A lone methionine sits on a helix at this binding site, in the company of aromatic and charged side chains. The target is DnaJ homolog subfamily B member 8-like isoform X2 from lamiids, possibly just one domain of it.

Target sequence: MESSRGPPSYYSILGVNAESSDEEIRRAYLKLAMQWHPDKWTKNPTQLGEAKQKFQQIQEAYLVLSDHSKRTMYNAGAYDLDEDNEEIEVGVCLECPDLNY

The binder is an antibody Fv with a heavy chain (HC) and a light chain (LC).

Starting sequences: VH: EVQLQESGPSLVKPSQTLSLTCSVTGDSIFYYIWSWIRKFPGNKLEYMGYILSGRPLLYHPSLKSRISITRDTSKNQYYLQLNSVTTEDTATYYCARFPGPYWGQGTSVTVSS VL: DIVLTQSPATLSVTPGDSVSLSCRASQSIEDDLHWYQQKSHESPRLLIKYADILESGIPSRFSGSGSGTDFTLSINSVETEDFGMYFCQQTYDVLLTFGGGTKLEIK

A model of the two together, with the target as the first chain:
């Protein structure tokens, strides 16, 4: 039984599981990035805001799960997102150019 | 402004490897998804594959045994290799930033004896 | 693969005419359909994204409509600069595909 009361895991954010291959993770990321691309949602400010939040969650999950070392640390409960992801907080992934059109 | 330009041979013999280079100016290829697209005689367009974070993200299923897309961030270039070409690979080849709208000018490649 | 079928293959018109180009998808692609124009010896130029959103810098005589499987590009009062090839493209599936194109030519 998956707990629905804590923050969602990176696996659930990408719609994959802990046994997923690197290829499956990359394809899941691309599909979600295309679905939540801000250009698709520009007609409604509320939808645009939701899309940007979804895209940020997807990018964060992909940053961790696409890197073998980070994924291993995450699976062991040892990954510290705040210390390792200051680049994300300064918007490196949030400002990925495929989001800027 | 982002600009893309293809370079490579215009004539390749059957069974050889087609190798093309895309040179990018105006932004770093580190951050984006980059692709190769080809247009066959008769105007059919086909996405060949994409690269993300220096790794292939997806290859077209019909090409996956023969295609390789790689990059060199220090040169701000990415590359197409298509092995074992036949006359059916004759096309205009474009590099492009996925999913658009930035495309190179295209380079015409003929596969012929 | 998602197949996009464009019709007609060729459309011959006089400048000033209004025209519609069709793109039909082999399965529902929601509104993830985009339109490109390509003139001889040029790279494709994005006109319409996500079925009906006009790309910045594109003249307002271009418009798009449709959802699901049937999509239309409309050009109100064709100008001489509009002649060329028109392609639809889908981004619903990760393997992106194009339609076969419609050639818009002067009558």
């Amino acid at each position: 039984m998956e707990s629905s009361r804590g923050p969602p895991s990176y696996y659930s954010i990408l719609g994959v599981n802990a046994e997923s291959s690197d290829e499956e993770i990359r394809r899941a990321y691309l599909k979600l990035a295309m679905q939540w691309h801000p250009d698709k949602w520009t007609k409604n400010p509320t939808q645009l805001g939701e899309a940007k939040q979804k895209f940020q969650q997807i990018q964060e999950a992909y940053l961790v799960l696409s890197d073998h070392s980070k994924r291993t640390m995450y699976n062991a409960g040892a990954y510290d997102l705040d210390e390792d992801n200051e680049e994300i907080e300064v918007g490196v992934c949030l400002e990925c150019p495929d989001l800027n059109y | 402004e982002v600009q893309l330009q293809e370079s490579g041979p215009s004539l390749v013999k059957p069974s050889q490897t087609l190798s093309l280079t895309c040179s990018v100016t105006g932004d770093s290829i580190f951050y984006y998804i980059w692709s190769w697209i080809r247009k066959f005689p008769g105007n059919k367009l086909e996405y060949m594959g994409y690269i993300l974070s220096g790794r292939p993200l997806l290859y077209h299923p019909s090409l996956k045994s023969r295609i390789s897309i790689t990059r060199d961030t220090s040169k701000n270039q990415y590359y197409l290799q298509l092995n074992s070409v036949t006359t059916e690979d004759t096309a205009t080849y474009y590099c492009a930033r996925f999913p658009g709208p930035y495309w190179g000018q295209g380079t015409s490649v003929t596969v012929s004896s | 693969d998602i197949v996009l079928t464009q019709s007609p293959a060729t459309l011959s018109v006089t400048p000033g005419d209004s025209v519609s180009l069709s793109c039909r998808a082999s399965q529902s692609i929601e509104d993830d359909l985009h339109w490109y124009q390509q003139k001889s010896h040029e790279s494709p130029r994005l006109l319409i994204k996500y079925a009906d959103i006009l790309e910045s810098g594109i003249p307002s005589r271009f418009s798009g409509s449709g959802s699901g499987t049937d999509f239309t590009l409309s050009i109100n009062s064709v100008e001489t600069e509009d002649f060329g090839m028109y392609f639809c493209q889908q981004t619903y599936d990760v393997l992106l595909t194009f339609g076969g194109g419609t050639k818009l030519e002067i009558k």

All structures and changes in binding here come from computation, not experiment. Numbering is sequential along each chain, and residues without HC or LC belong to the target. Each mutant is compared with the parent sequence, the best design so far, which stays unless a replacement is noted.

Q: What does HC Leu52 to Lys, in CDR-H2, do?

A: It is computed to be unfavorable. The leucine lies against Tyr29 and Tyr62, whereas the mutant cannot be docked reliably. A charge probably suits this aromatic patch poorly.

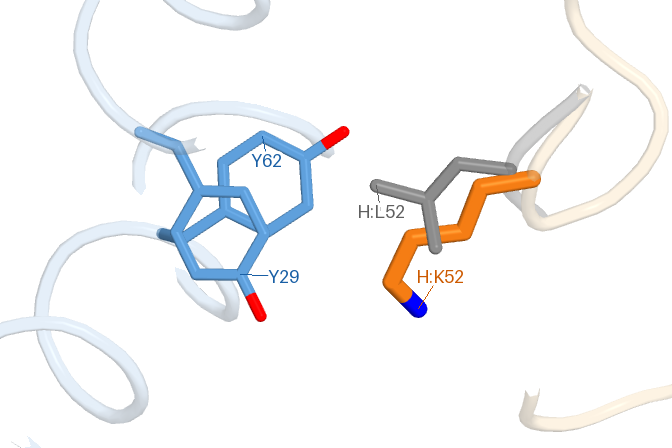
HC Leu52 to Lys near Tyr29 and Tyr62, with the old side chain gray, the new one orange and the target blue. Dashes in these pictures mark polar contacts in a single prediction; the discussion ignores those that don't recur across predictions.

Q: What about HC Pro56 to Trp with HC Leu58 to Lys, both in CDR-H2?

A: The pair is computed to be unfavorable. In the parent sequence, HC Pro56 makes a backbone hydrogen bond with Arg26, and HC Leu58 grazes Arg27. No dependable pose emerges; added bulk or a positive charge near these arginines could be responsible.

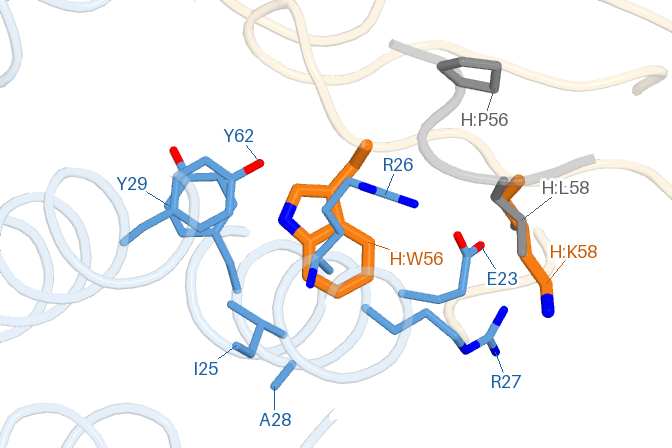
HC Pro56 to Trp and HC Leu58 to Lys near Arg26 and Arg27.

Q: How does a mutant combining HC Tyr32 to Asn, HC Leu57 to Thr and LC Thr91 to Ile fare?

A: This combination is computed to be unfavorable. HC Asn32 loses a faint touch on Pro97, and HC Thr57 trades packing on Arg26 and Leu30 for a backbone hydrogen bond with Arg26. LC residue 91 still skims Met34. The binder shifts, and no single cause stands out.

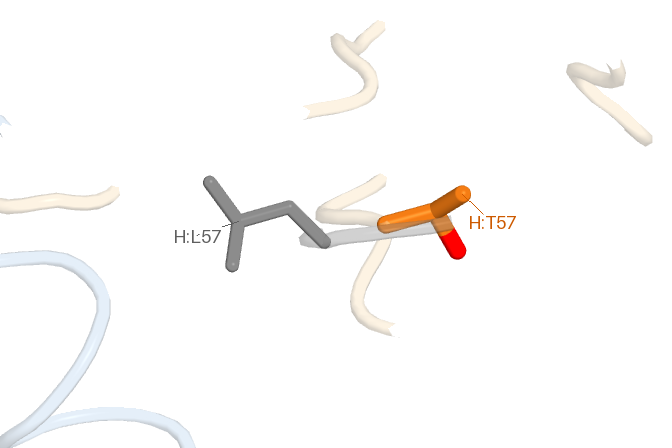
HC Leu57 to Thr, with no target residue close enough to draw.

Q: And HC Leu52 to Ile, HC Leu57 to Thr and LC Tyr50 to His?

A: Together they are computed to be strongly unfavorable, and the pose becomes uncertain. All three original residues pack against the target, LC Tyr50 on Asp39 and Lys40, so several supports may be weakened at once.

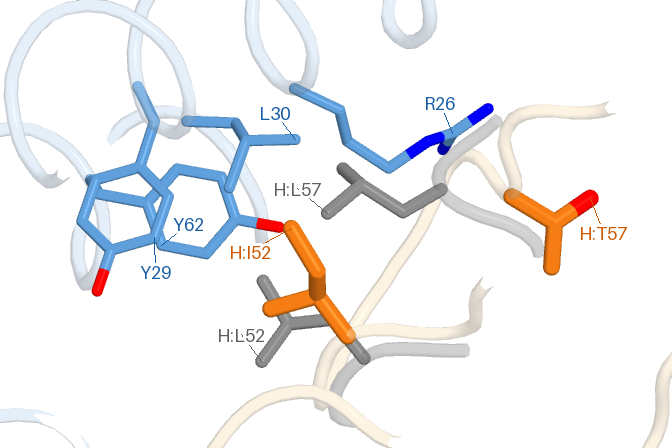
HC Leu52 to Ile and HC Leu57 to Thr near Arg26, Tyr29, Leu30 and Tyr62.

Q: What follows from HC Ile33 to Tyr, in CDR-H1, plus HC Leu58 to Tyr?

A: The effect is computed to be about neutral. HC Tyr33 replaces a marginal contact with Leu30 by a hydrogen bond to Tyr29, and HC Tyr58 only brushes Leu30. LC Val94 loses Lys31, so gains and losses may cancel.

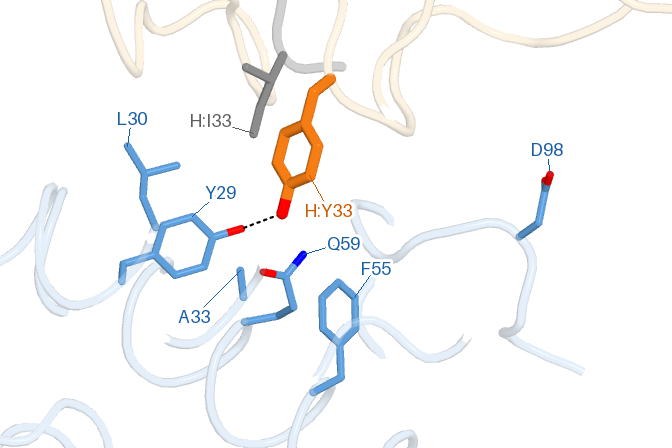
HC Ile33 to Tyr near Tyr29 and Leu30.

Q: How does HC Leu57 to Phe compare?

A: It too is computed to be roughly neutral. The ring covers Arg26 and Leu30 just as leucine does, and its extra size appears to add little.

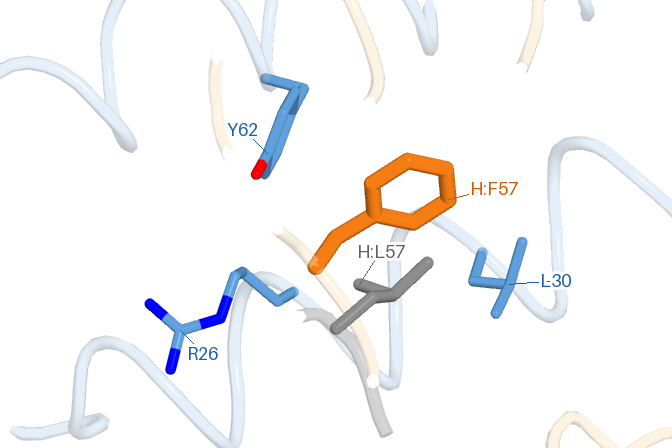
HC Leu57 to Phe near Arg26, Leu30 and Tyr62.

Q: What happens with HC Tyr31 to Leu and HC Leu57 to Arg?

A: This mutant is computed to be unfavorable. The original residues rest on Pro97 and on Arg26 and Leu30, respectively, but the mutant has no trustworthy placement. Repulsion between HC Arg57 and Arg26 is one possible cause.

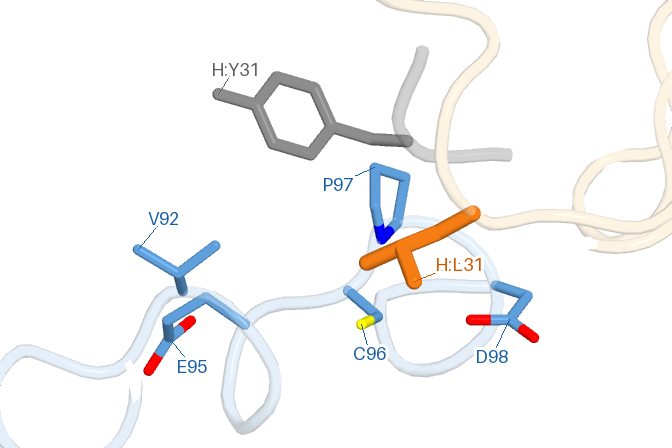
HC Tyr31 to Leu near Cys96, Pro97 and Asp98.

Q: What does HC Ser53 to Asp, in CDR-H2, do?

A: The mutation is computed to be favorable, and this becomes the parent sequence. Serine has no lasting contact, and aspartate only grazes Gly91 and Val92, which hardly explains the gain.

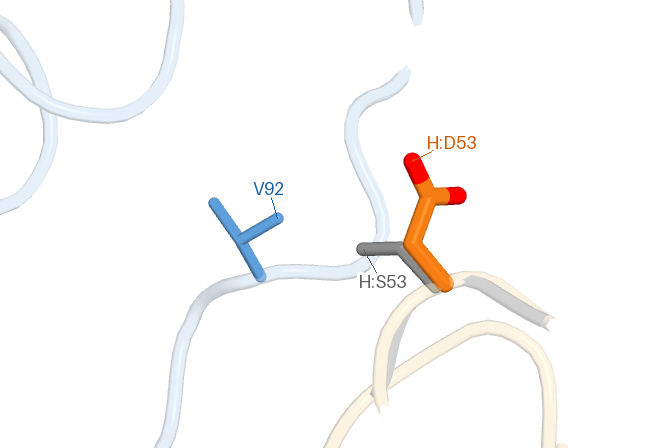
HC Ser53 to Asp near Val92.

Q: What about HC Tyr31 to Leu, HC Leu58 to Asp and, in CDR-H3, HC Gly100 to Arg?

A: The trio is computed to be favorable and is carried forward. The binder shifts: HC residue 31 leaves the fringe of Val90 and Gly91 to pack on Tyr62 and Leu63, with a backbone hydrogen bond to Tyr29. HC Asp58 turns a slight contact with Arg27 into a salt bridge, and HC Arg100, where glycine had no steady partner, pairs with Asp39. Packing and charge matching may both contribute.

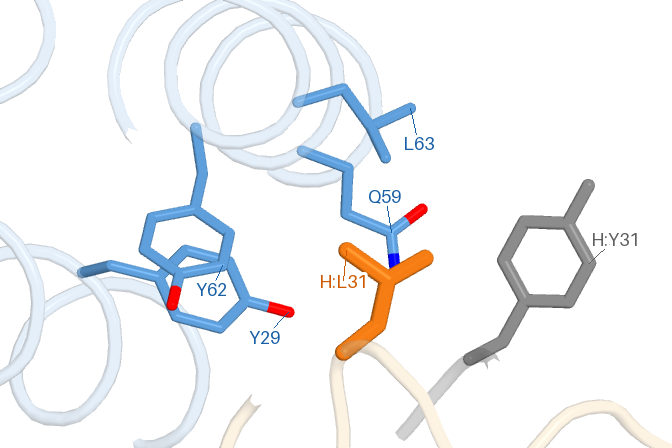
HC Tyr31 to Leu near Tyr29, Gln59, Tyr62 and Leu63.

Q: How does HC Phe30 to Arg, in CDR-H1, fare?

A: It is computed to be strongly unfavorable. Phenylalanine sits on Leu63, while arginine merely skims Val90. The pose moves and HC Leu31 loses Tyr29 and Tyr62, suggesting that the hydrophobic ring anchors the loop.

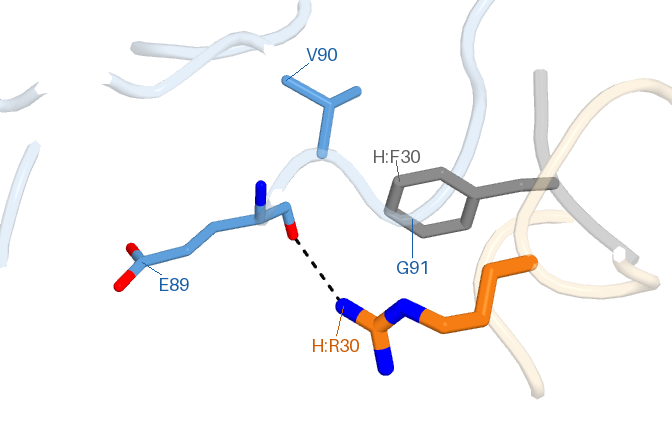
HC Phe30 to Arg near Glu89, Val90 and Gly91.

Q: And HC Asp53 to Ser, HC Asp58 to Thr and LC Asp52 to Ser?

A: Removing these charges is computed to be highly unfavorable. HC Thr58 loses the salt bridge with Arg27, and LC Ser52 reduces the one with Lys43 to a hydrogen bond. HC residue 53 goes from packing on Tyr62 to hydrogen bonding with it, and the binder shifts. Neutral polar groups seem poor substitutes, though their separate effects are unknown.

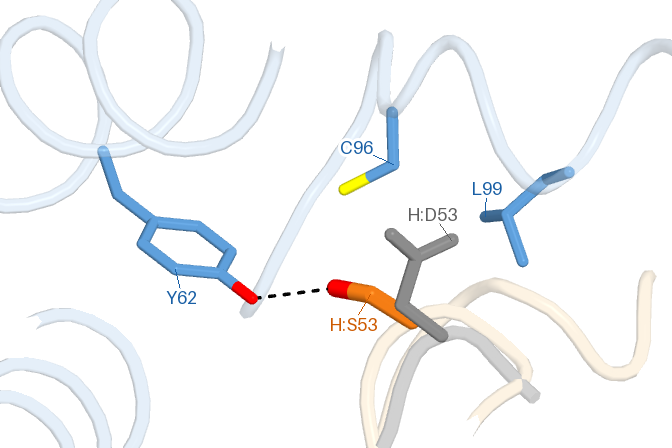
HC Asp53 to Ser near Tyr62, Cys96 and Leu99.

Q: What results from HC Tyr32 to Leu, HC Pro99 to Ser and HC Arg100 to Leu?

A: The result is computed to be strongly unfavorable. HC residue 32 moves from the edge of Phe55 and Gln59 onto Leu94 and Glu95. HC Ser99 gives up proline's packing on Met34 and His37, and HC Leu100 loses the Asp39 salt bridge. These CDR-H3 losses plausibly outweigh the new contacts.

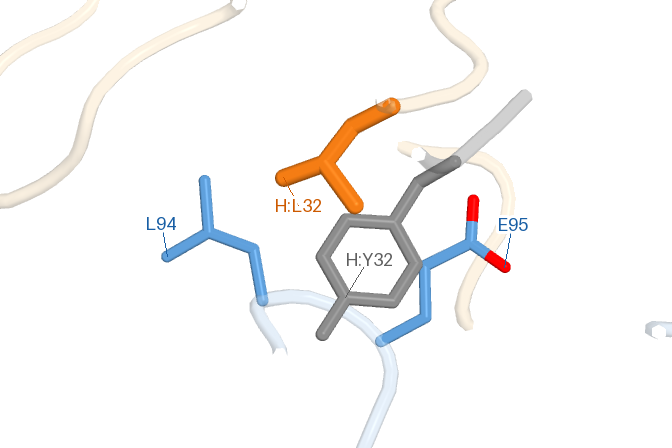
HC Tyr32 to Leu near Leu94 and Glu95.

Q: What does HC Pro99 to Lys do alone?

A: It is computed to be very unfavorable. Lysine keeps His37 but loses Met34, and HC Leu31 lets go of Tyr29 and Tyr62. Proline's compact, rigid ring may hold the loop in shape.

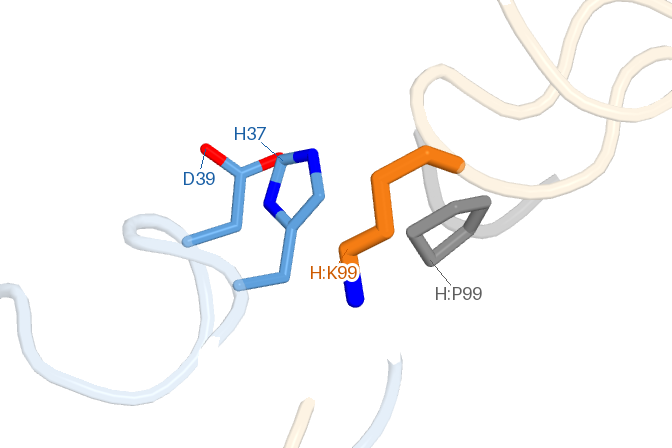
HC Pro99 to Lys near His37 and Asp39.

Q: What about LC Ile53 to Glu, in CDR-L2?

A: This mutation is computed to be strongly unfavorable. Isoleucine leans on Lys43, but glutamate finds no steady partner despite its opposite charge, and the pose shifts. Nonpolar contact with the lysine's hydrocarbon stem is probably what counts.

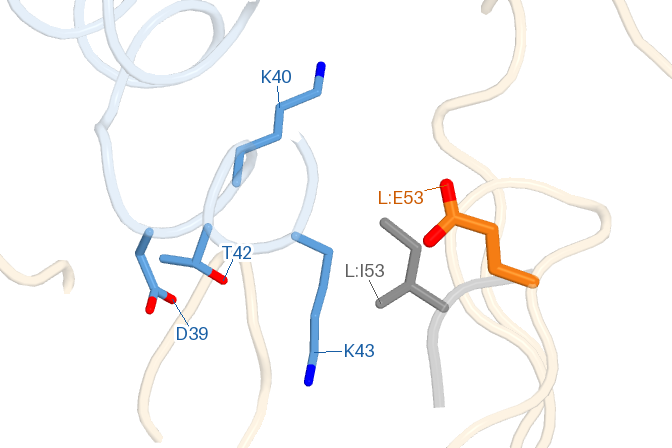
LC Ile53 to Glu near Asp39, Lys40, Thr42 and Lys43.

Q: How does HC Ile33 to Leu with HC Leu57 to Thr fare?

A: The pair is computed to be favorable and enters the parent sequence. HC Leu33 keeps Leu30 and Met34, while HC Thr57 retains Arg26 but drops Glu23 and Arg27. HC Tyr50 gains a hydrogen bond to Arg26, and HC Arg55, no longer crowding that like charge, bonds to the Ser66 backbone. The benefit may thus be indirect; HC Thr57 also appears in earlier unfavorable mutants, so context probably matters.

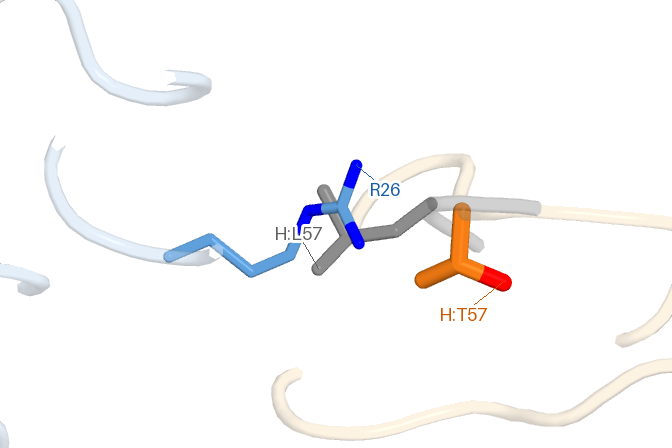
HC Leu57 to Thr near Arg26.

Q: And HC Ser28 to Leu with HC Leu33 to Phe?

A: This mutant is computed to be unfavorable. HC Leu28 adds only a faint touch on Val90, and HC Phe33 keeps Leu30 and Met34. Arg26 gains HC Asp53 as a partner but loses HC Tyr50 and HC Asp58, a rearrangement that may explain the decline.

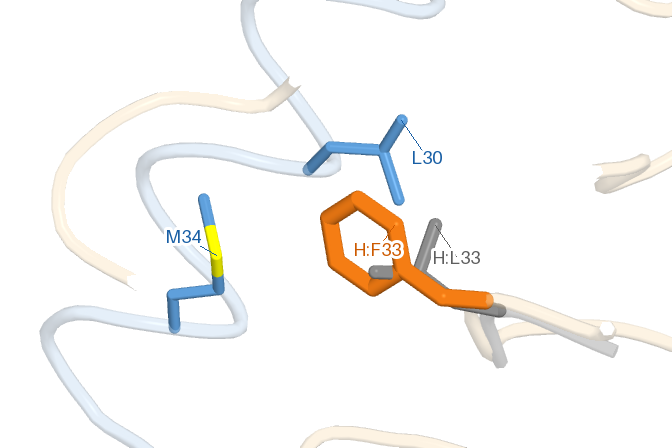
HC Leu33 to Phe near Leu30 and Met34.

Q: What happens with HC Tyr32 to Phe, HC Thr57 to Ile and HC Asp58 to Lys?

A: The combination is computed to be strongly unfavorable. Without a hydroxyl, HC Phe32 loses the hydrogen bond to Gln59, and its packing on Phe55 and Asp98 fades. HC Ile57 leaves Arg26, and the charge reversal at HC residue 58 removes salt bridges to Arg26 and Arg27. Any of these could contribute.

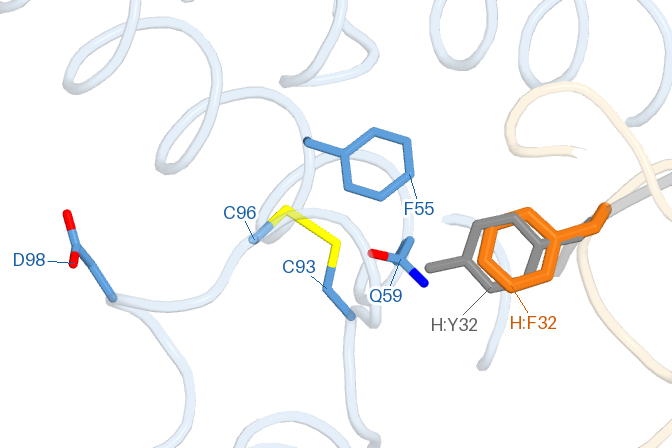
HC Tyr32 to Phe near Phe55, Gln59 and Asp98.

The best design carries HC Leu31, HC Leu33, HC Asp53, HC Thr57, HC Asp58 and HC Arg100, with LC unchanged. It is computed to be far more favorable than the start, with a confidently predicted interface.

Its sequences: VH: EVQLQESGPSLVKPSQTLSLTCSVTGDSIFLYLWSWIRKFPGNKLEYMGYILDGRPTDYHPSLKSRISITRDTSKNQYYLQLNSVTTEDTATYYCARFPRPYWGQGTSVTVSS VL: DIVLTQSPATLSVTPGDSVSLSCRASQSIEDDLHWYQQKSHESPRLLIKYADILESGIPSRFSGSGSGTDFTLSINSVETEDFGMYFCQQTYDVLLTFGGGTKLEIK

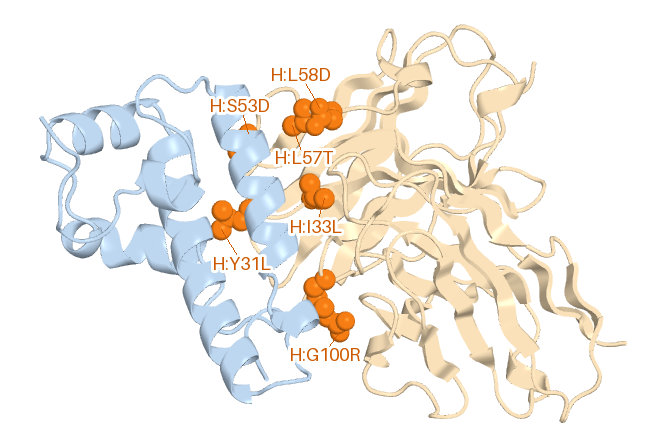
The whole complex, with the target pale blue, the binder pale orange and mutated side chains as orange spheres.

The predictions favor hydrophobic side chains at HC 30, 31, 33 and 52, covering Leu63, Tyr29, Leu30, Met34 and Tyr62. They also favor HC Tyr32 against Phe55 and Gln59, HC Pro99 against His37, and LC Ile53 against Lys43. Around this packing, they favor matched charges: HC Asp58 facing Arg26 and Arg27, LC Asp32 and LC Asp52 facing Lys40 and Lys43, and LC Lys49 facing Asp39. HC Asp53 is preferred to serine, for less obvious reasons.

The clearest changes to avoid, each tested alone, put a charge in place of packing at HC 30, HC 52, HC 99 or LC 53. Positive residues at HC 57 or 58 also look unpromising, although they are tested only in combination.